# Side-chain preferences of a minibinder against an octanoyltransferase

A histidine on a helix of the Atribacterota octanoyltransferase marks the site studied here, which also takes in a nearby strand and a loop bearing a tryptophan. The binder is a helical miniprotein of 71 residues. Every structure and effect described comes from computation and has no experimental confirmation.

Target sequence: MYTLPVVILPQVDYQKTWQLQLIFLESIIQNNYPGIFFILEHNPVFTLGRNGKPGHLLISEELLNEQGIALYEVERGGDITYHGPGQIVGYPMVNLNFWKKDVHLFLRNLEETLIQFLSQFHLSAFRLPPYTGVWVNSDKPEKIAAIGIAVKKWVTYHGFALNISTDLKPFTFIIPCGIADKGVTSLSKIVERYFSKEERMIMKRRLMEEFSHIFSIPLKEIDPYPFEKWFLTQDTATLLHEMNYS

Starting binder: MTPEEKKALVELLEILGEVLSEEELEKLTPEHIAELVEIHIYIKYNVVISEEELKENHKYVARELIARSEQ

In silico complex, binder last:
């Protein structure tokens, strides 16, 4: 059938990336394109999903601003979560008309992708129903990856966040739905070492390979420079033209 | 069954009654229904999706489950 383009981006602003998703969402819907997969890291941000409650943020707006952490209410499933440097974030925007109109299977495959990736580090990660996400330490479950999506006209957006070398302190400022008494961890915390930007780049490509295998969707890594330029210029028309998504 | 599961079952049966034929409804086993309830809860908790798309999702999955059982 088709190959899904994948863009690996550096550490980028969440709000601009959210705008980018909405731009490509509209293009994919209008033209019935197969989709696009963004994989990246974010500057520090809290995002509150559709199941979120304002009381799940434990610090004042003033203290939040002093920490330099933005807050956005977004249209994905789930509650409040954190993104920041050292966390690999994936936005697999897939037109399910080209795959399967089964949103549950889509989420299960995201979980499986992350589980299989972590097994390469000898971690026995697992699912914890009814929650999404990926967990470790069966005696005292801790979330290592969060998953939440939205679907519009059968195109997925949002995705997953995997804690590699994430600073976990910001998670102490929130009560994510269902994890108040279970904790959050990272690969770095478990294996007791830090992973560099270069090492995380290799991990992003390994994640791409696992995604391709689990979903049976061939991926093609494409040149990020049109997107990097867009983050500076905000010239959407040029971006869409250069990517053949106009 | 938990209260959440009971609520989900009611919602699911309303959707299935709307999107499936009587013949298709008769082919759904208790095991199929249990799986669809779990799927319904999972989507409702973790996915922002329209009511129309949710109905289409459940129609598709139900038909796939029936087809799998007939093979």
């Amino acid at each position: 059938m088709y190959t899904l383009p994948v863009v690996i981006l550096p550490q980028v602003d969440y709000q601009k990336t959210w705008q980018l998703q909405l731009i490509f969402l509209e293009s994919i819907i209008q033209n019935n394109y197969p989709g696009i997969f963004f994989i990246l890291e974010h500057n520090p941000v809290f995002t509150l999903g559709r199941n979120g409650k304002p009381g799940h943020l434990l610090i004042s707006e003033e203290l939040l601003n002093e920490q330099g952490i933005a807050l956005y209410e977004v249209e994905r499933g789930g509650d409040i979560t954190y993104h920041g440097p050292g966390q690999i974030v994936g936005y697999p925007m897939v037109n399910l008309n080209f795959w399967k109109k089964d949103v549950h299977l889509f989420l299960r495959n995201l979980e499986e992708t992350l589980i299989q990736f972590l097994s390469q580090f000898h971690l026995s990660a697992f699912r914890l129903p009814p929650y999404t996400g990926v967990w470790v330490n069966s005696d005292k479950p801790e979330k290592i990856a969060a998953i939440g999506i939205a679907v519009k006209k059968w195109v997925t957006y949002h995705g997953f966040a995997l804690n590699i070398s994430t600073d976990l302190k910001p998670f102490t400022f929130i009560i994510p739905c269902g994890i108040a008494d279970k904790g959050v961890t990272s690969l770095s915390k478990i294996v007791e070492r830090y992973f560099s930007k270069e090492e995380r780049m290799i991990m992003k490509r390994r994640l791409m390979e696992e995604f391709s295998h689990i979903f049976s969707i061939p991926l093609k890594e494409i040149d990020p420079y049109p997107f990097e330029k867009w983050f500076l210029t905000q010239d959407t028309a040029t971006l869409l033209h250069e990517m053949n998504y106009s | 069954m938990t209260p959440e599961e009971k609520k989900a079952l009611v919602e699911l049966l309303e959707i299935l009654g709307e999107v499936l034929s009587e013949e298709e409804l008769e082919k759904l086993t208790p095991e199929h229904i249990a799986e669809l309830v779990e799927i319904h809860i999972y989507i409702k908790y973790n996915v922002v999706i329209s009511e129309e798309e949710l109905k289409e999702n459940h129609k598709y999955v139900a038909r796939e489950l029936i087809a799998r059982s007939e093979q």

Initially, the binder's third helix lies against that histidine, target His104. The following loop pairs with the target strand at Ile149 and Val151, and the fourth helix reaches target Trp154.

## I39E

Binder Ile39, in the third helix, rests against target His104. The model estimates that replacing it with glutamate greatly diminishes binding. The variant cannot be placed on the target with confidence, perhaps because a carboxylate is costly to desolvate here. The starting design is retained.

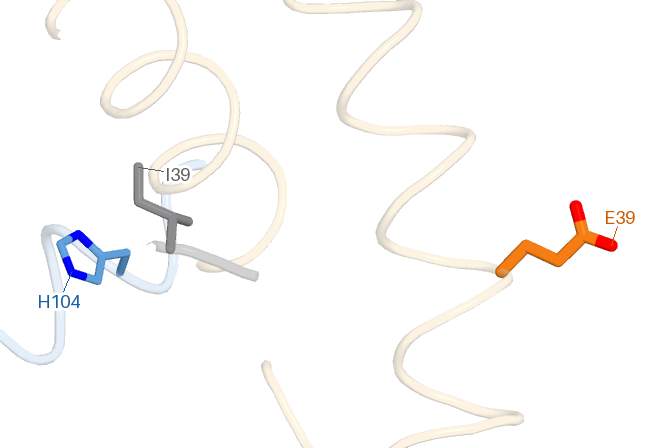
I39E laid onto the earlier pose beside target His104, with the old side chain gray, the new one orange and the target blue. Dashes in these pictures mark polar contacts in a single prediction; the discussion ignores those that don't recur across predictions.

## I39A

Alanine trims the same isoleucine, facing target His104, to a methyl group. Swapping in I39A is predicted to make a stronger binder, and this becomes the best design so far. Ala39 still touches the histidine, while binder Tyr42 gains packing against target Glu111 and binder Ile43 against target Val103. The smaller side chain may let the helix settle more closely.

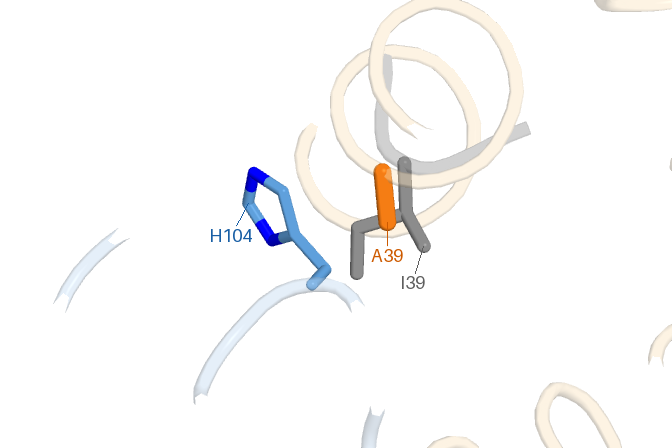
I39A beside target His104.

## E38T/N46Q/E56Y/N57S

Binder Glu38 grazes target His104, and binder Asn46 hydrogen-bonds to target Thr132 and the Ile149 backbone. In the binder's fourth helix, Glu56 forms a salt bridge with target Lys101, and Asn57 bonds to the backbone of target Val103. Once all four mutations are introduced, the predicted interaction weakens sharply, and they are dropped. No reliable pose emerges. Disturbing several polar contacts together could be responsible, but no single mutation can be blamed.

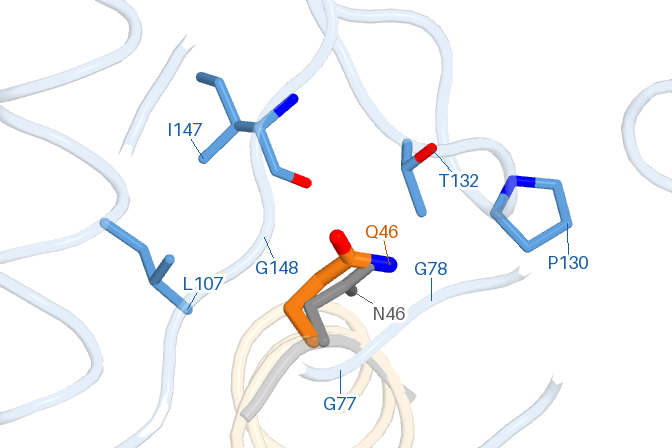
N46Q among target residues including Leu107, Thr132 and Ile147.

## V47Y

Val47, in the binder's loop, sits against target Val103, Leu107 and Ile149. The expected effect of V47Y is much weaker binding, so valine stays. Tyrosine keeps those partners, reaches target Val151 and hydrogen-bonds to the backbone of target Val103 and Leu107, while binder Ile49 trades target Val151 for Val103. The added contacts do not explain the loss, although the ring may crowd the loop.

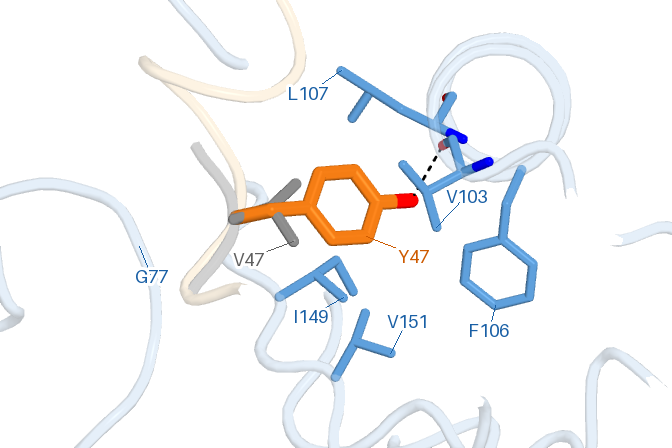
V47Y with target Val103, Leu107, Ile149 and Val151.

## V10I

Binder Val10 lies in the first helix and has no persistent contact with the target. Built from the best design so far, the V10I variant is predicted to be by far the weaker binder and is discarded. Its placement is uncertain. Interface contacts offer no explanation, though the extra carbon might disturb the binder's own packing.

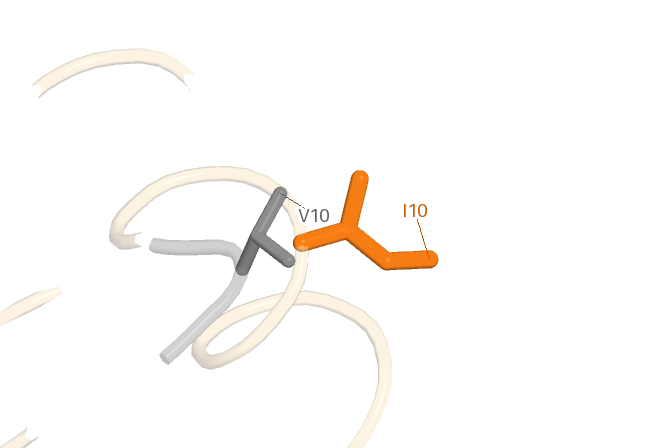
V10I, with no target residue near enough to draw.

## I43M

Binder Ile43, in the third helix, leans on target Val103 and His104. The model estimates that I43M leaves binding essentially unchanged. Methionine meets the same two residues, suggesting that either hydrophobic shape can cover this surface. Isoleucine is kept.

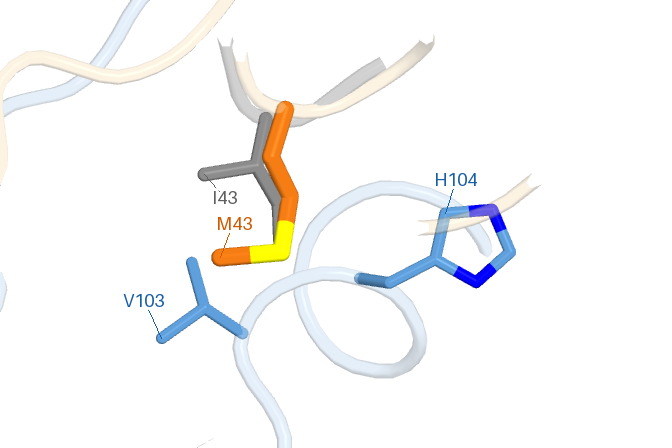
I43M against target Val103 and His104.

## A39T

Binder Ala39 presents only a methyl group to target His104. Swapping in threonine is expected to leave a much weaker binder, so alanine remains. The histidine contact survives, and contacts alone do not account for the result. Taken with I39E, it suggests that polar groups are poorly accommodated here.

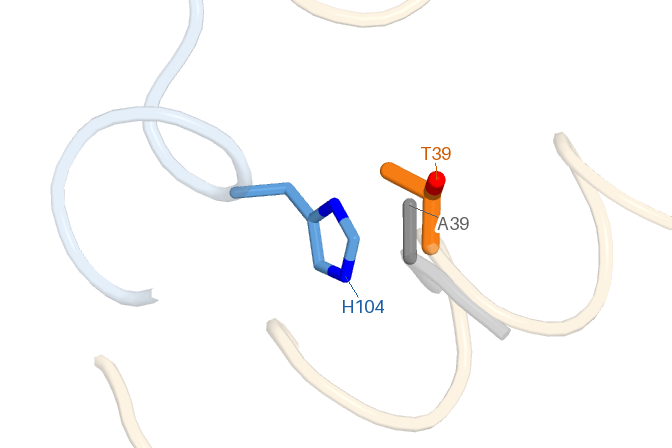
A39T beside target His104.

## Y60E

Tyr60, in the binder's fourth helix, lies across target Lys101 and Asp102. Once Y60E is introduced, the modelled interaction weakens greatly, and the mutation is dropped. Glutamate only brushes the lysine and the binder shifts, losing the backbone bond from its Asn46 to target Ile149 and the packing of its Val48 against target Arg76. Lost ring packing and repulsion from the aspartate are plausible causes.

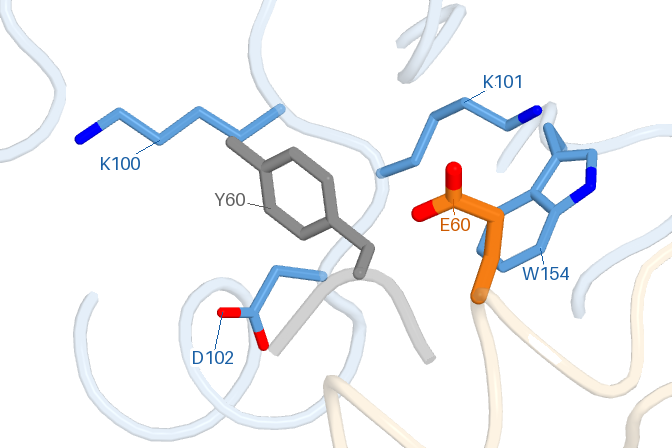
Y60E near target Lys100, Lys101, Asp102 and Trp154.

## K6Q/L54F/N57Y/Y60L

Binder Lys6 and Leu54, in the first and fourth helices, make no lasting target contact. Binder Asn57 bonds to the backbone of target Val103, and binder Tyr60 covers target Lys101 and Asp102. The predicted effect of the four mutations is stronger binding, and all are carried forward.

Gln6 and Phe54 remain off the interface. Tyr57 spreads over target Asp102, Val103 and His104, while Leu60 keeps contact with target Lys101. Binder Glu64 gains a salt bridge to target Lys100, although it also nears the like charge of target Asp102. Broader packing at position 57 may contribute, but the gain belongs to the set.

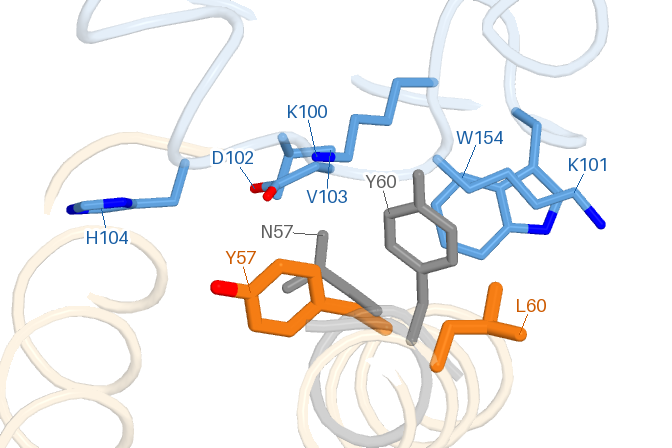
N57Y and Y60L with target Lys100 through His104 and Trp154.

## E38F/A39T/Y45F/E53Y

Binder Glu38 now hydrogen-bonds to target His104 and pairs with target Arg108, and binder Ala39 touches the same histidine. Binder Tyr45 skims target Asn51, Gly78 and Cys177, while binder Glu53 bonds to the backbone of target Lys153 and Trp154. The variant changing all four is computed to bind far more weakly than the best design so far and is set aside. It has no dependable pose. A39T was harmful alone and may be again, though the other mutations could add to the loss.

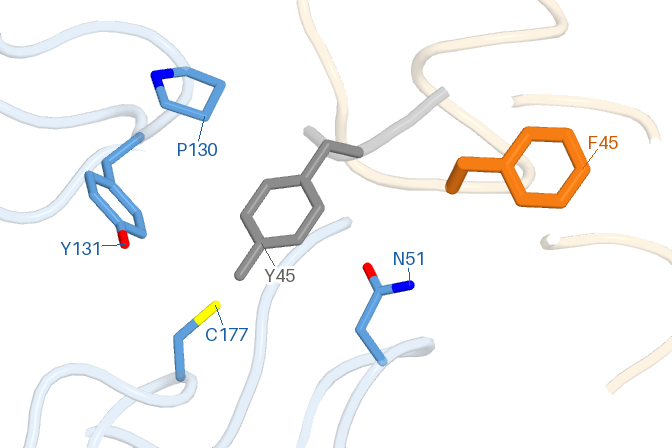
Y45F with target Asn51, Pro130, Tyr131 and Cys177.

## E38D

Aspartate shortens binder Glu38, which reaches from the third helix to target His104 and Arg108. The model estimates that E38D makes no appreciable difference to binding. Asp38 holds neither partner steadily, so these polar links probably contribute little. Glutamate is retained.

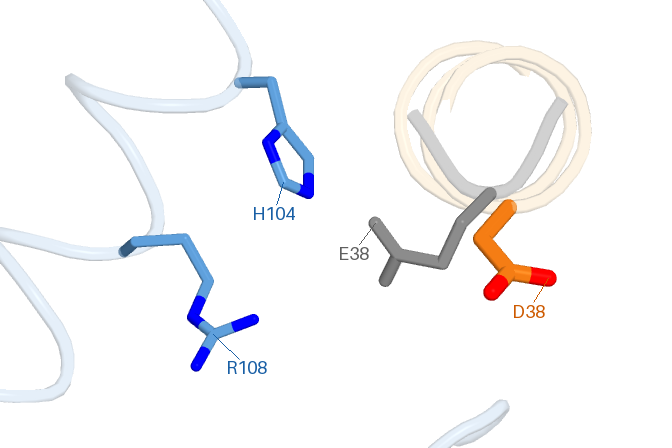
E38D near target His104 and Arg108.

## E53F

Glu53, in the binder's fourth helix, rests on target Trp154 and hydrogen-bonds to the backbone there and at target Lys153. Swapping in phenylalanine is predicted to give a far weaker binder, and the mutation is rejected. The complex no longer has a well-defined arrangement. The target loop probably needs a hydrogen-bond acceptor, which a phenyl ring cannot adequately replace.

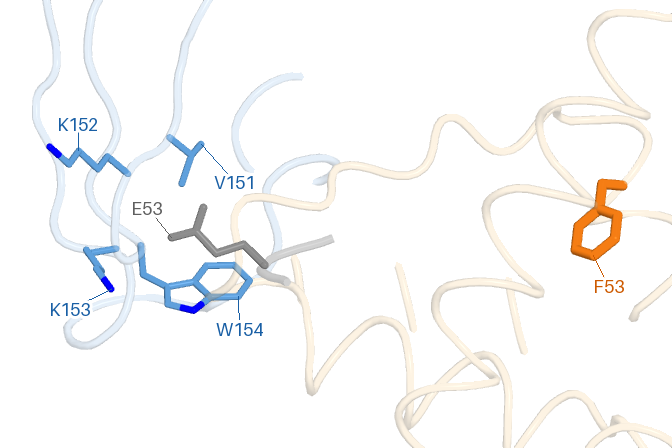
E53F laid onto the earlier pose, with target Val151 through Trp154.

## Y45I

Binder Tyr45, near the end of the third helix, makes only glancing contact with target Asn51, Gly78 and Cys177. Once Y45I is introduced, the predicted interaction strengthens, giving a new best design so far. Ile45 packs against target Pro130, and its backbone hydrogen-bonds to that of target Gly78. A more compact side chain may allow the main chains to approach.

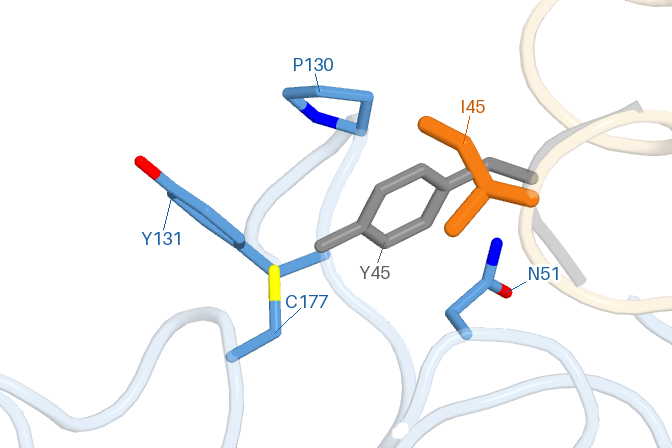
Y45I with target Asn51, Pro130, Tyr131 and Cys177.

## E38A/A39I/E53D/Y57H

Binder Glu38 and Ala39 both contact target His104. Binder Glu53 holds the backbone of target Lys153 and Trp154, and binder Tyr57 covers target Asp102 through His104. With these four mutations, binding is expected to be neither stronger nor weaker, and none is adopted.

Ala38 loses the histidine, while Ile39 touches it. Asp53 keeps the bond to target Lys153, and His57 bonds to the backbone of target Val103 and His104. Binder Ile43, however, loses its packing on that pair. Gains and losses may cancel, so the individual mutations need not be neutral.

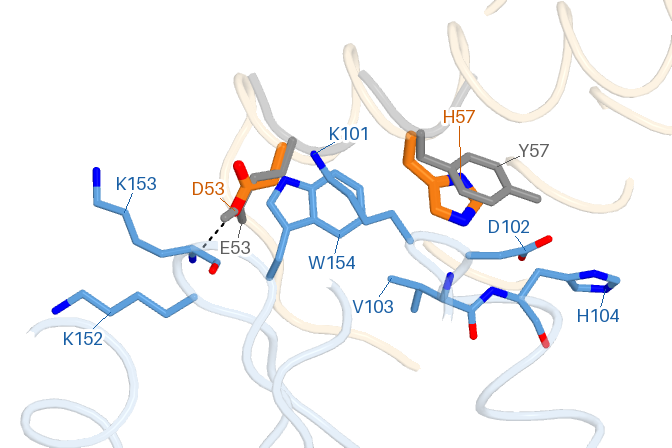
Y57H and E53D near target Val103, His104, Lys153 and Trp154.

## N46Q

Binder Asn46 ends the third helix, touching target Thr132 and sharing a backbone hydrogen bond with target Ile149. Built from the best design so far, the N46Q variant is predicted to bind about equally well and is not carried forward. Glutamine keeps both contacts, meets target Leu107 and bonds to the backbone of target Ile147, while binder Glu38 loses its bond to target His104. The preserved backbone pairing may matter more than side-chain length. This hints that N46Q alone did not cause the earlier loss with E38T/N46Q/E56Y/N57S, although the background differs.

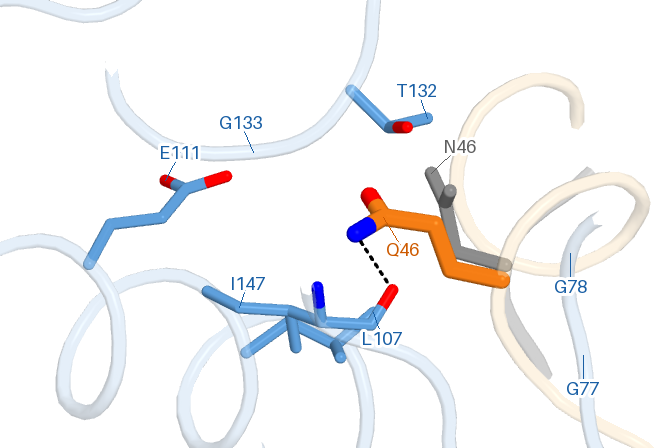
N46Q with target Leu107, Glu111, Thr132 and Ile147.

## The resulting design and the target's preferences

The best design overall carries K6Q/I39A/Y45I/L54F/N57Y/Y60L and is predicted to bind far more strongly than the starting design.

Final binder: MTPEEQKALVELLEILGEVLSEEELEKLTPEHIAELVEAHIYIKINVVISEEEFKEYHKLVARELIARSEQ

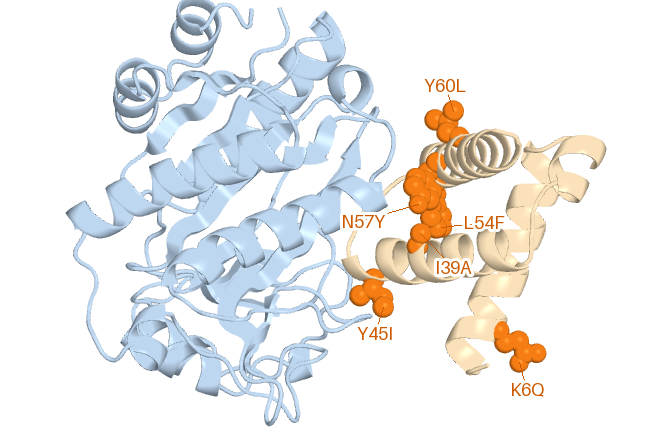
The final complex, with the target pale blue, the binder pale orange and side chains that differ from the start as orange spheres.

Along the binder's third helix, the predictions favor nonpolar side chains against target His104: alanine at 39, and isoleucine or methionine at 43. They prefer isoleucine to tyrosine at 45, beside target Pro130, and accept either amide at 46 and either acid at 38. Binder Tyr42, bonded to target Glu111, and binder Val48, paired with the target strand, appear central but are untested by mutation.

Beyond that helix, the predictions favor a compact valine at binder position 47 and an acceptor such as glutamate at 53 for the backbone of target Lys153 and Trp154. Binder Tyr57 and Leu60 are supported only as part of a group. The changes they warn against are glutamate or threonine at 39, aromatic rings at 47 or 53, glutamate at 60 and, away from the interface, isoleucine at 10.